User: My target is a DUF2533 domain-containing protein: MSNVHEAISQHSKKQHNHIQSFLRLEAKRESFIEEAIQLCVNSLPFDVDKINQVTKQMNHLATEGIVPTRKLVTTDMVLEFVKRKYHK
My starting binder is a nanobody: EVQLVESGGGVVQPGGSLRLSCAASGFTSSFDDMYWYRQAAGIERELIASIADDDSTKYVDSVKGRFTISRDNSENTMYLQMNSLRAEDTGLYYCASRFEFFRTRSGDLDYWGQGTLVTVSS

Predicted starting complex, target first:
């Protein structure tokens, strides 16, 4: 077993690490979305900047491998979500 | 205000074709997943096809090879091309979608159309 076996093994490890980075960023993004939602539900000021910093990091990660992209979040999306899910 | 409106249903003979449309309006953001459901008399509504935000599709076995789901994001419209129709395809066809931030959580479908009737009879 030579450099080819090691190259295949390193490729598999790189793909695993890439997927793990994506999952970590997705959890972080969802935590920030939850924060924005709770502020909105309580009629407090909120913004989407922290959410979209993570979204941009995730989309950059997607250019380097096989992970999905995520859409930027607008304040209108948060308002609509709260209206539909909390204030029916 | 978000609305889904189905169209394209009608009466067709076995072996025939229909193309259903689901027009979406009032959306301020793109949708992640969209779905076609059908309901025959006396039976619970069943999922028959779905299309994800990356355009990947899934079908139940009873429609695979006969039905094709697609969408045109520039027109906010989803389609169901139904070929080789059979009597058991008769039913009320609904489109549905959801708006969901939390991809790691399960969630209910948020939006449903009123349905379009498909009748397959001799």
């Amino acid at each position: 077993m030579s450099n080819v076996h090691e190259a295949i093994s390193q490729h598999s490890k790189k793909q695993h690490n890439h997927i793990q980075s994506f999952l970590r960023l997705e959890a972080k993004r969802e935590s920030f979305i939850e924060e924005a939602i709770q502020l909105c539900v309580n009629s407090l000021p909120f913004d989407v900047d922290k959410i979209n910093q993570v979204t941009k990091q995730m989309n950059h990660l997607a250019t380097e491998g096989i992970v999905p992209t995520r859409k930027l979040v607008t304040t209108d999306m948060v308002l609509e979500f709260v209206k539909r899910k909390y204030h029916k | 205000e978000v609305q889904l409106v189905e169209s394209g249903g009608g009466v067709v003979q076995p072996g025939g074709s229909l193309r259903l449309s689901c027009a979406a309006s009032g959306f301020t953001s793109s949708f992640d997943d969209m779905y076609w459901y059908r309901q025959a008399a006396g039976i619970e509504r069943e999922l028959i096809a779905s299309i994800a935000d990356d355009d990947s599709t899934k079908y139940v076995d009873s429609v695979k090879g006969r039905f094709t789901i697609s969408r045109d994001n520039s027109e906010n419209t989803m389609y169901l091309q139904m070929n080789s129709l059979r009597a058991e395809d008769t039913g009320l066809y609904y489109c549905a979608s959801r708006f969901e931030f939390f991809r790691t959580r399960s969630g209910d479908l948020d939006y449903w159309g009123q349905g379009t009737l498909v009748t397959v009879s001799s």
Where do they meet?

Reply: Mainly on target helices, where CDR3 covers a hydrophobic patch of Ile33, Ile37, Met77, Val78 and Phe81, bordered by charged residues. Numbering is sequential along each chain, not by antibody convention. The complexes are modeled, and every binding outcome is a prediction rather than a measurement.

User: Would ordering p.Glu100Arg/p.Arg103Lys give me a better binder?

Reply: No, it is predicted to be worse. In the starting CDR3, Glu100 grazes target Phe81 and Lys85, while the Arg103 backbone hydrogen-bonds to target Glu30. The mutant cannot be placed reliably, so the cause is unclear.

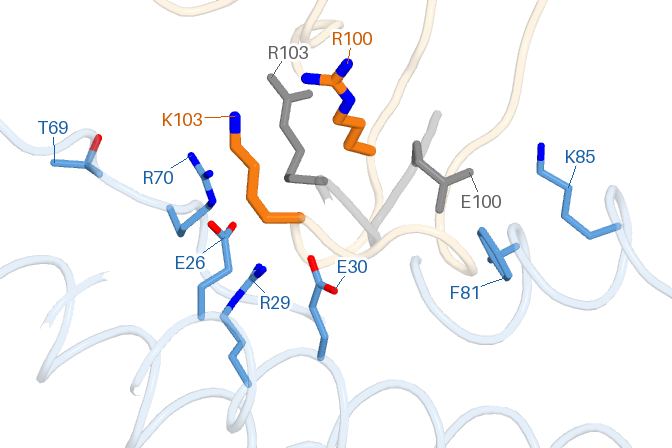
Mutant p.Glu100Arg/p.Arg103Lys is overlaid on the earlier pose, with old side chains gray, new ones orange, and target residues including Glu30 and Lys85 blue. Only one of the repeated predictions is pictured each time, with dashes for its possible hydrogen bonds; a bond that most other predictions lack is treated as absent in the text.

User: Would p.Ser30Ala/p.Leu109Ile hurt the binder's grip?

Reply: No, the predicted grip improves, making this the incumbent. CDR1 position 30 stops touching target Lys71, while binder Phe27 gains packing against target Glu80. Neither new side chain makes a lasting contact, so the benefit may be indirect.

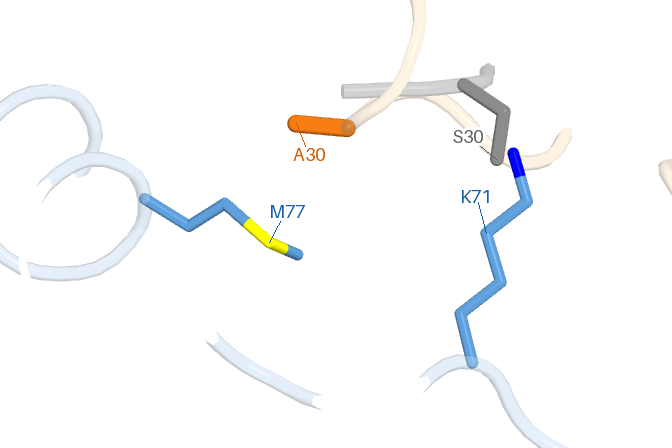
Mutation p.Ser30Ala appears with target Lys71 and Met77.

User: Can I order p.Glu100Ala/p.Phe101Leu without worrying about losing binding?

Reply: Yes, predicted binding holds steady, though the incumbent stays. Ala100 sheds only glancing contacts. Leu101 keeps target Ile33, Val73, Met77 and Phe81 but loses Ile37 and Val78, suggesting that this position needs no aromatic ring.

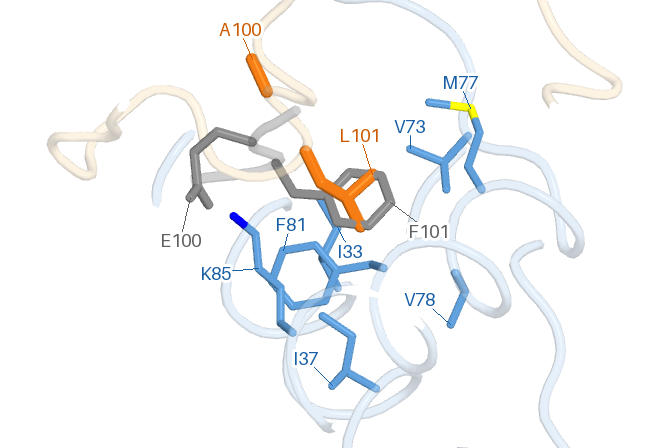
Mutations p.Glu100Ala/p.Phe101Leu appear with target Ile33, Met77 and Phe81.

User: Would p.Asp54Ser/p.Tyr111Asp be a stronger or weaker candidate?

Reply: Neither; it models as equivalent and is not kept. Ser54 in CDR2 brushes target Pro68 and Thr69. Asp111 loses tyrosine's hydrogen bond to target Glu80 and most packing against Arg84. A new salt bridge from binder Asp32 to that arginine may compensate.

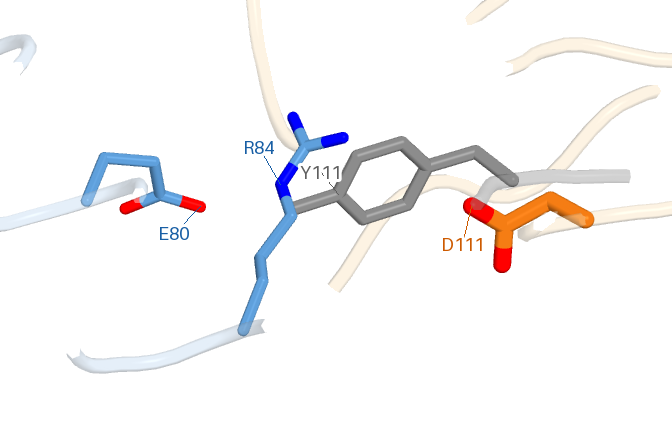
Mutation p.Tyr111Asp appears with target Glu80 and Arg84.

User: Would p.Phe27Ile/p.Phe101Ile compromise the hold?

Reply: Yes, severely, the prediction says. The incumbent's Phe27 rests against target Asp76 and Glu80, and its Phe101 covers the hydrophobic patch. No dependable pose emerges. Beta-branched isoleucine may fit poorly, but neither mutation is tested alone.

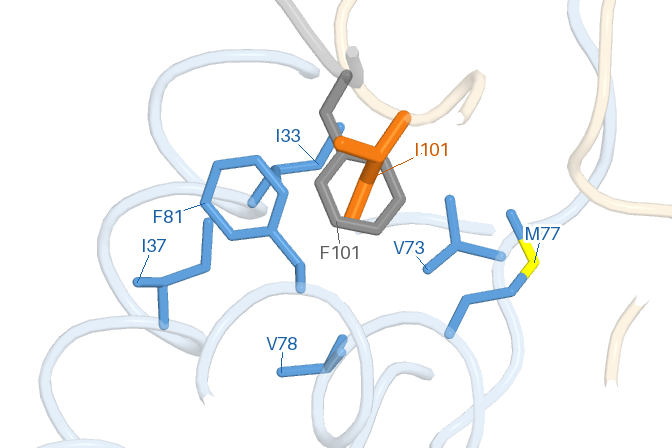
Mutation p.Phe101Ile appears with target Ile33, Met77 and Phe81.

User: Would p.Ser29Gly/p.Thr104Ile give me a better binder?

Reply: No, a worse one is expected. Gly29 only skims the target. Ile104 packs against target Glu26, Ala27 and Glu30 and keeps its backbone hydrogen bond, but lacks the hydroxyl that also bonds to Glu30. That loss may contribute.

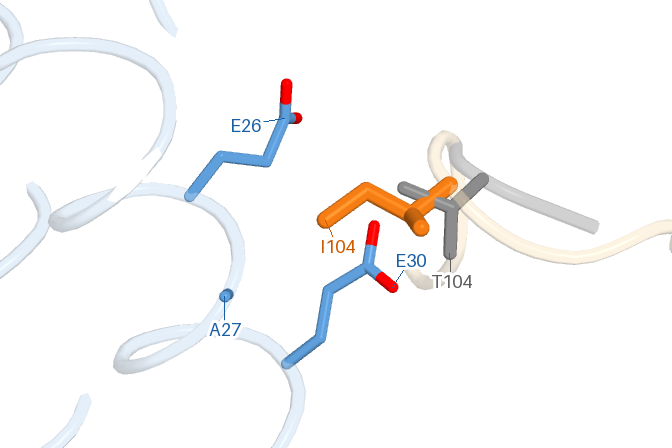
Mutation p.Thr104Ile appears with target Glu26, Ala27 and Glu30.

User: Would p.Glu100Asp/p.Phe102Tyr hurt the grip?

Reply: Yes, predicted binding weakens greatly. Binder Glu100 is peripheral, whereas Phe102 nestles among target Glu30, Ile33, Glu34, Ile37 and Phe81. An added hydroxyl might be costly to bury there, though without a trustworthy pose this is conjecture.

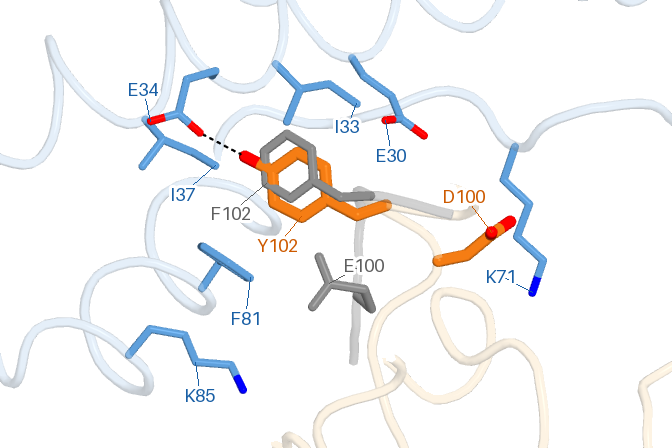
Mutations p.Glu100Asp/p.Phe102Tyr appear with target Ile33, Glu34 and Phe81.

User: Can I order p.Ala52Ser/p.Phe101Leu without losing binding?

Reply: Yes, binding is predicted to improve, and this becomes the incumbent. Leu101 contacts target Ile33, Met77, Val78 and Phe81, and binder Asp110 gains packing against target Arg84. CDR2 position 52 has no stable contact before or after. Leucine also appears in an earlier neutral pair, and the contacts leave the credit unsettled.

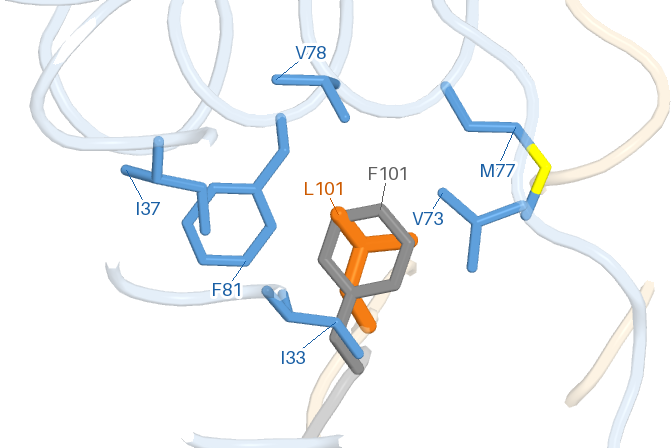
Mutation p.Phe101Leu appears with target Ile33, Met77, Val78 and Phe81.

User: Would p.Ser29Gly/p.Arg103Phe be stronger or weaker?

Reply: Far weaker, by prediction. Position 29 remains marginal. Phe103 still lies against target Arg70, but the backbone hydrogen bond to target Glu30 disappears. Changing a side chain may thus disturb how the loop's backbone sits.

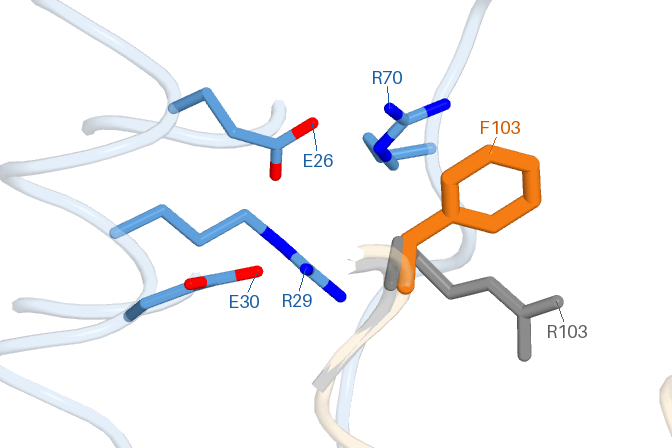
Mutation p.Arg103Phe appears with target Glu30 and Arg70.

User: Would p.Phe27Tyr/p.Leu101Gly compromise the hold?

Reply: Yes, the computed hold drops sharply, with no reliable pose. Tyrosine adds a hydroxyl where Phe27 meets target Asp76, Met77 and Glu80. Glycine removes leucine's side chain from the hydrophobic patch, plausibly leaving a gap and loosening CDR3.

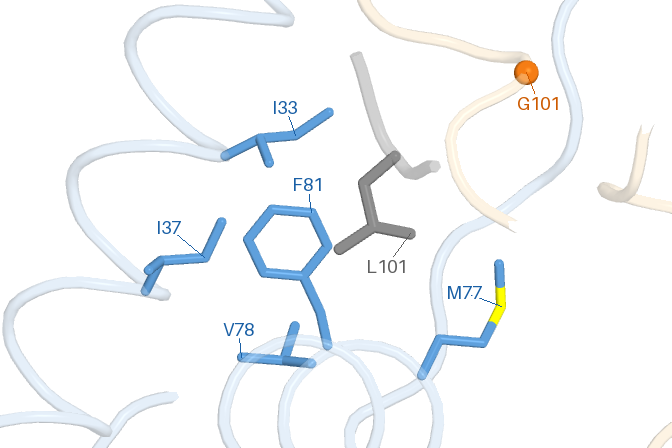
Mutation p.Leu101Gly is overlaid on the earlier pose with target Ile33, Met77 and Phe81.

User: Would p.Phe27His/p.Leu101Met give me a better binder?

Reply: No, it is predicted to be much worse. Histidine makes the ring beside target Met77 more polar, and methionine brings a more flexible chain to the hydrophobic patch. Either could spoil packing, but the mutant's placement is uncertain.

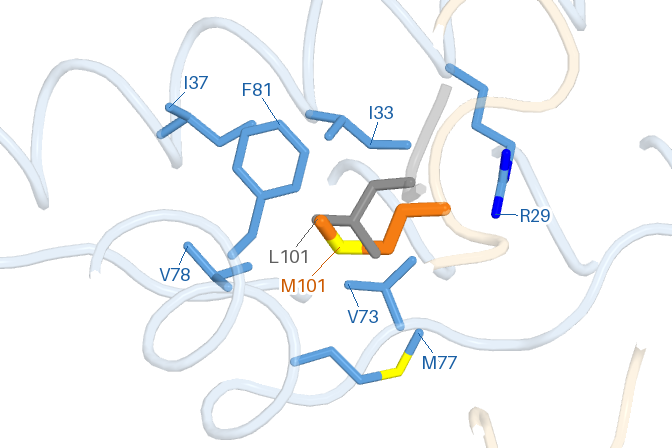
Mutation p.Leu101Met appears with target Ile33, Met77 and Phe81.

User: Would p.Phe27Met/p.Asp110Thr hurt the grip?

Reply: Yes, modeled binding weakens. Met27 retains phenylalanine's partners, but neutral Thr110 forfeits salt bridges to target Arg84 and Lys85. That may outweigh new CDR1 backbone hydrogen bonds to target Lys71.

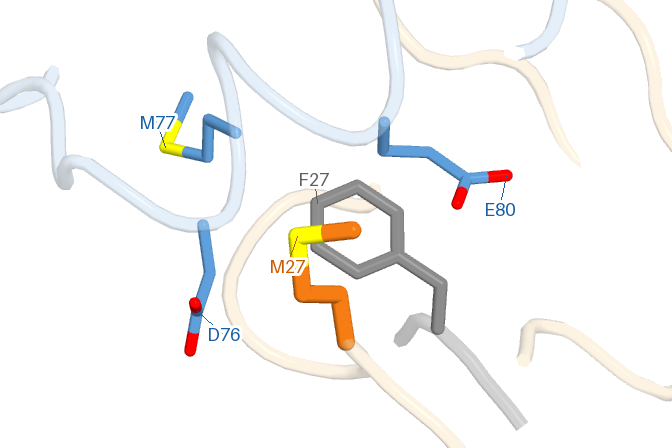
Mutation p.Phe27Met appears with target Asp76, Met77 and Glu80.

User: Can I order p.Ser29Leu/p.Asp55Gly without losing binding?

Reply: Yes, predicted binding improves, giving a new incumbent. Neither new residue holds a target contact, so the effect seems indirect. Binder Phe31 now packs against target Asp76 and Glu80 as binder Phe27 leaves that glutamate, and binder Asp53 gains a salt bridge to target Lys71.

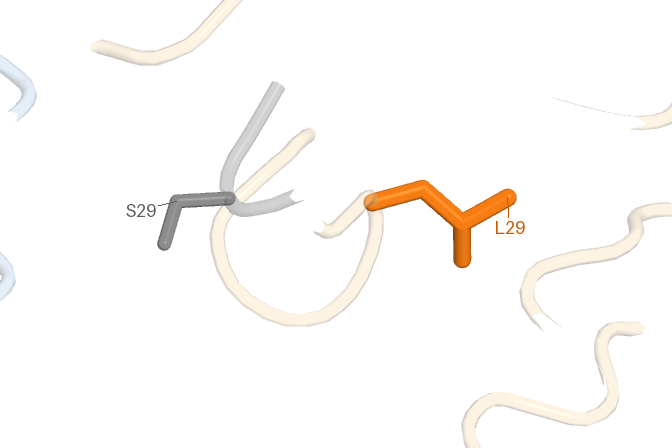
Mutation p.Ser29Leu appears with the old binder overlaid on the new pose.

User: Would p.Phe102Arg/p.Thr104Asn be stronger or weaker?

Reply: Much weaker, the prediction suggests. Arg102 gains a salt bridge to target Glu34 but puts charge beside Ile33, Ile37 and Phe81, which probably suit phenylalanine better. Asn104 also loses both of threonine's hydrogen bonds to target Glu30.

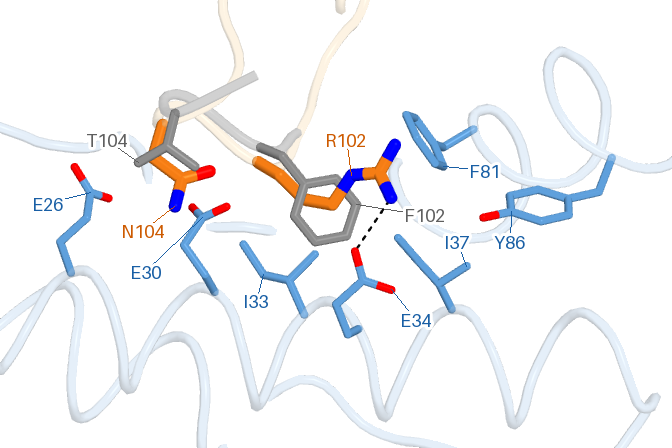
Mutations p.Phe102Arg/p.Thr104Asn appear with target Glu30, Glu34 and Phe81.

User: Would p.Phe102Glu/p.Thr104Phe compromise the hold?

Reply: Yes, a weaker hold is expected. The pose shifts: Glu102 trades hydrophobic packing for a salt bridge to target Lys85, and Phe104 makes no persistent contact. Binder positions 103 and 104 both lose their hydrogen bonds to target Glu30.

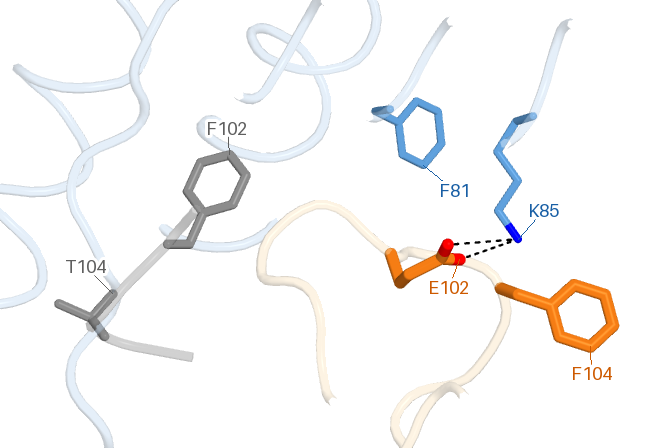
Mutations p.Phe102Glu/p.Thr104Phe appear with target Phe81 and Lys85, the old binder overlaid on the new pose.

User: Would p.Asp53Tyr/p.Leu101Trp give me a better binder?

Reply: No, it models as far worse. Tyrosine removes the charge that pairs with target Lys71, and tryptophan may crowd leucine's place on the hydrophobic patch. There is no convincing pose to confirm either explanation.

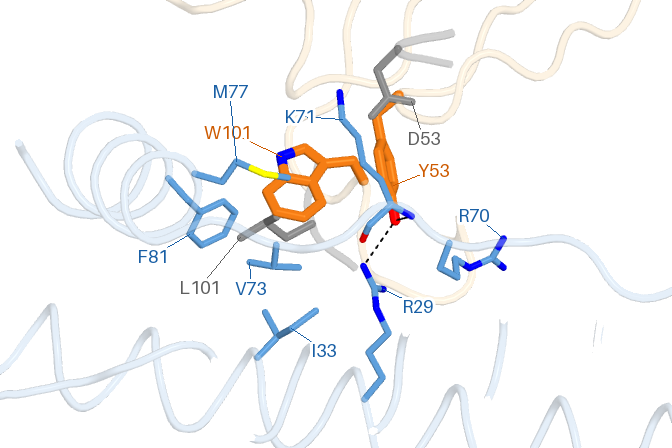
Mutations p.Asp53Tyr/p.Leu101Trp appear with target Ile33, Lys71 and Phe81.

User: Which design comes out best?

Reply: The one carrying p.Ser29Leu/p.Ser30Ala/p.Ala52Ser/p.Asp55Gly/p.Phe101Leu/p.Leu109Ile. It is predicted to be far better than the start, with moderate confidence in its interface.
Its sequence is: EVQLVESGGGVVQPGGSLRLSCAASGFTLAFDDMYWYRQAAGIERELIASISDDGSTKYVDSVKGRFTISRDNSENTMYLQMNSLRAEDTGLYYCASRFELFRTRSGDIDYWGQGTLVTVSS

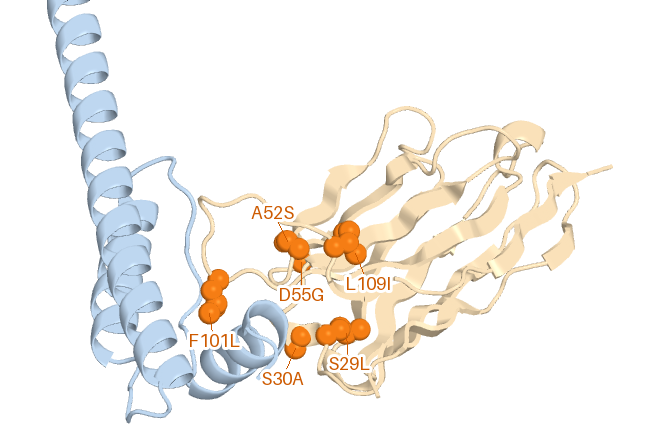
The final complex shows the target in pale blue, the binder in pale orange and the changed side chains as orange spheres.

User: What does this target want from a binder?

Reply: The predictions favor a hydrophobic center with polar anchors. On the binder, that means leucine or phenylalanine at 101 and phenylalanine at 102, covering the patch around target Ile33 and Phe81. Binder Thr104 and the Arg103 backbone hydrogen-bond to target Glu30, while binder Phe31 and Phe99 pack against target Met77 and Glu80.

Complementary charges line the rim: binder Arg105 with target Glu34, binder Asp53 with target Lys71, and binder Asp32 and Asp110 with target Arg84, the latter aspartate also reaching target Lys85.

The predictions disfavor glycine, isoleucine, methionine or tryptophan at 101, charge or tyrosine at 102, and replacing binder Phe27, Arg103, Thr104 or Asp110. Because the mutations come in pairs, each of these preferences is an inference.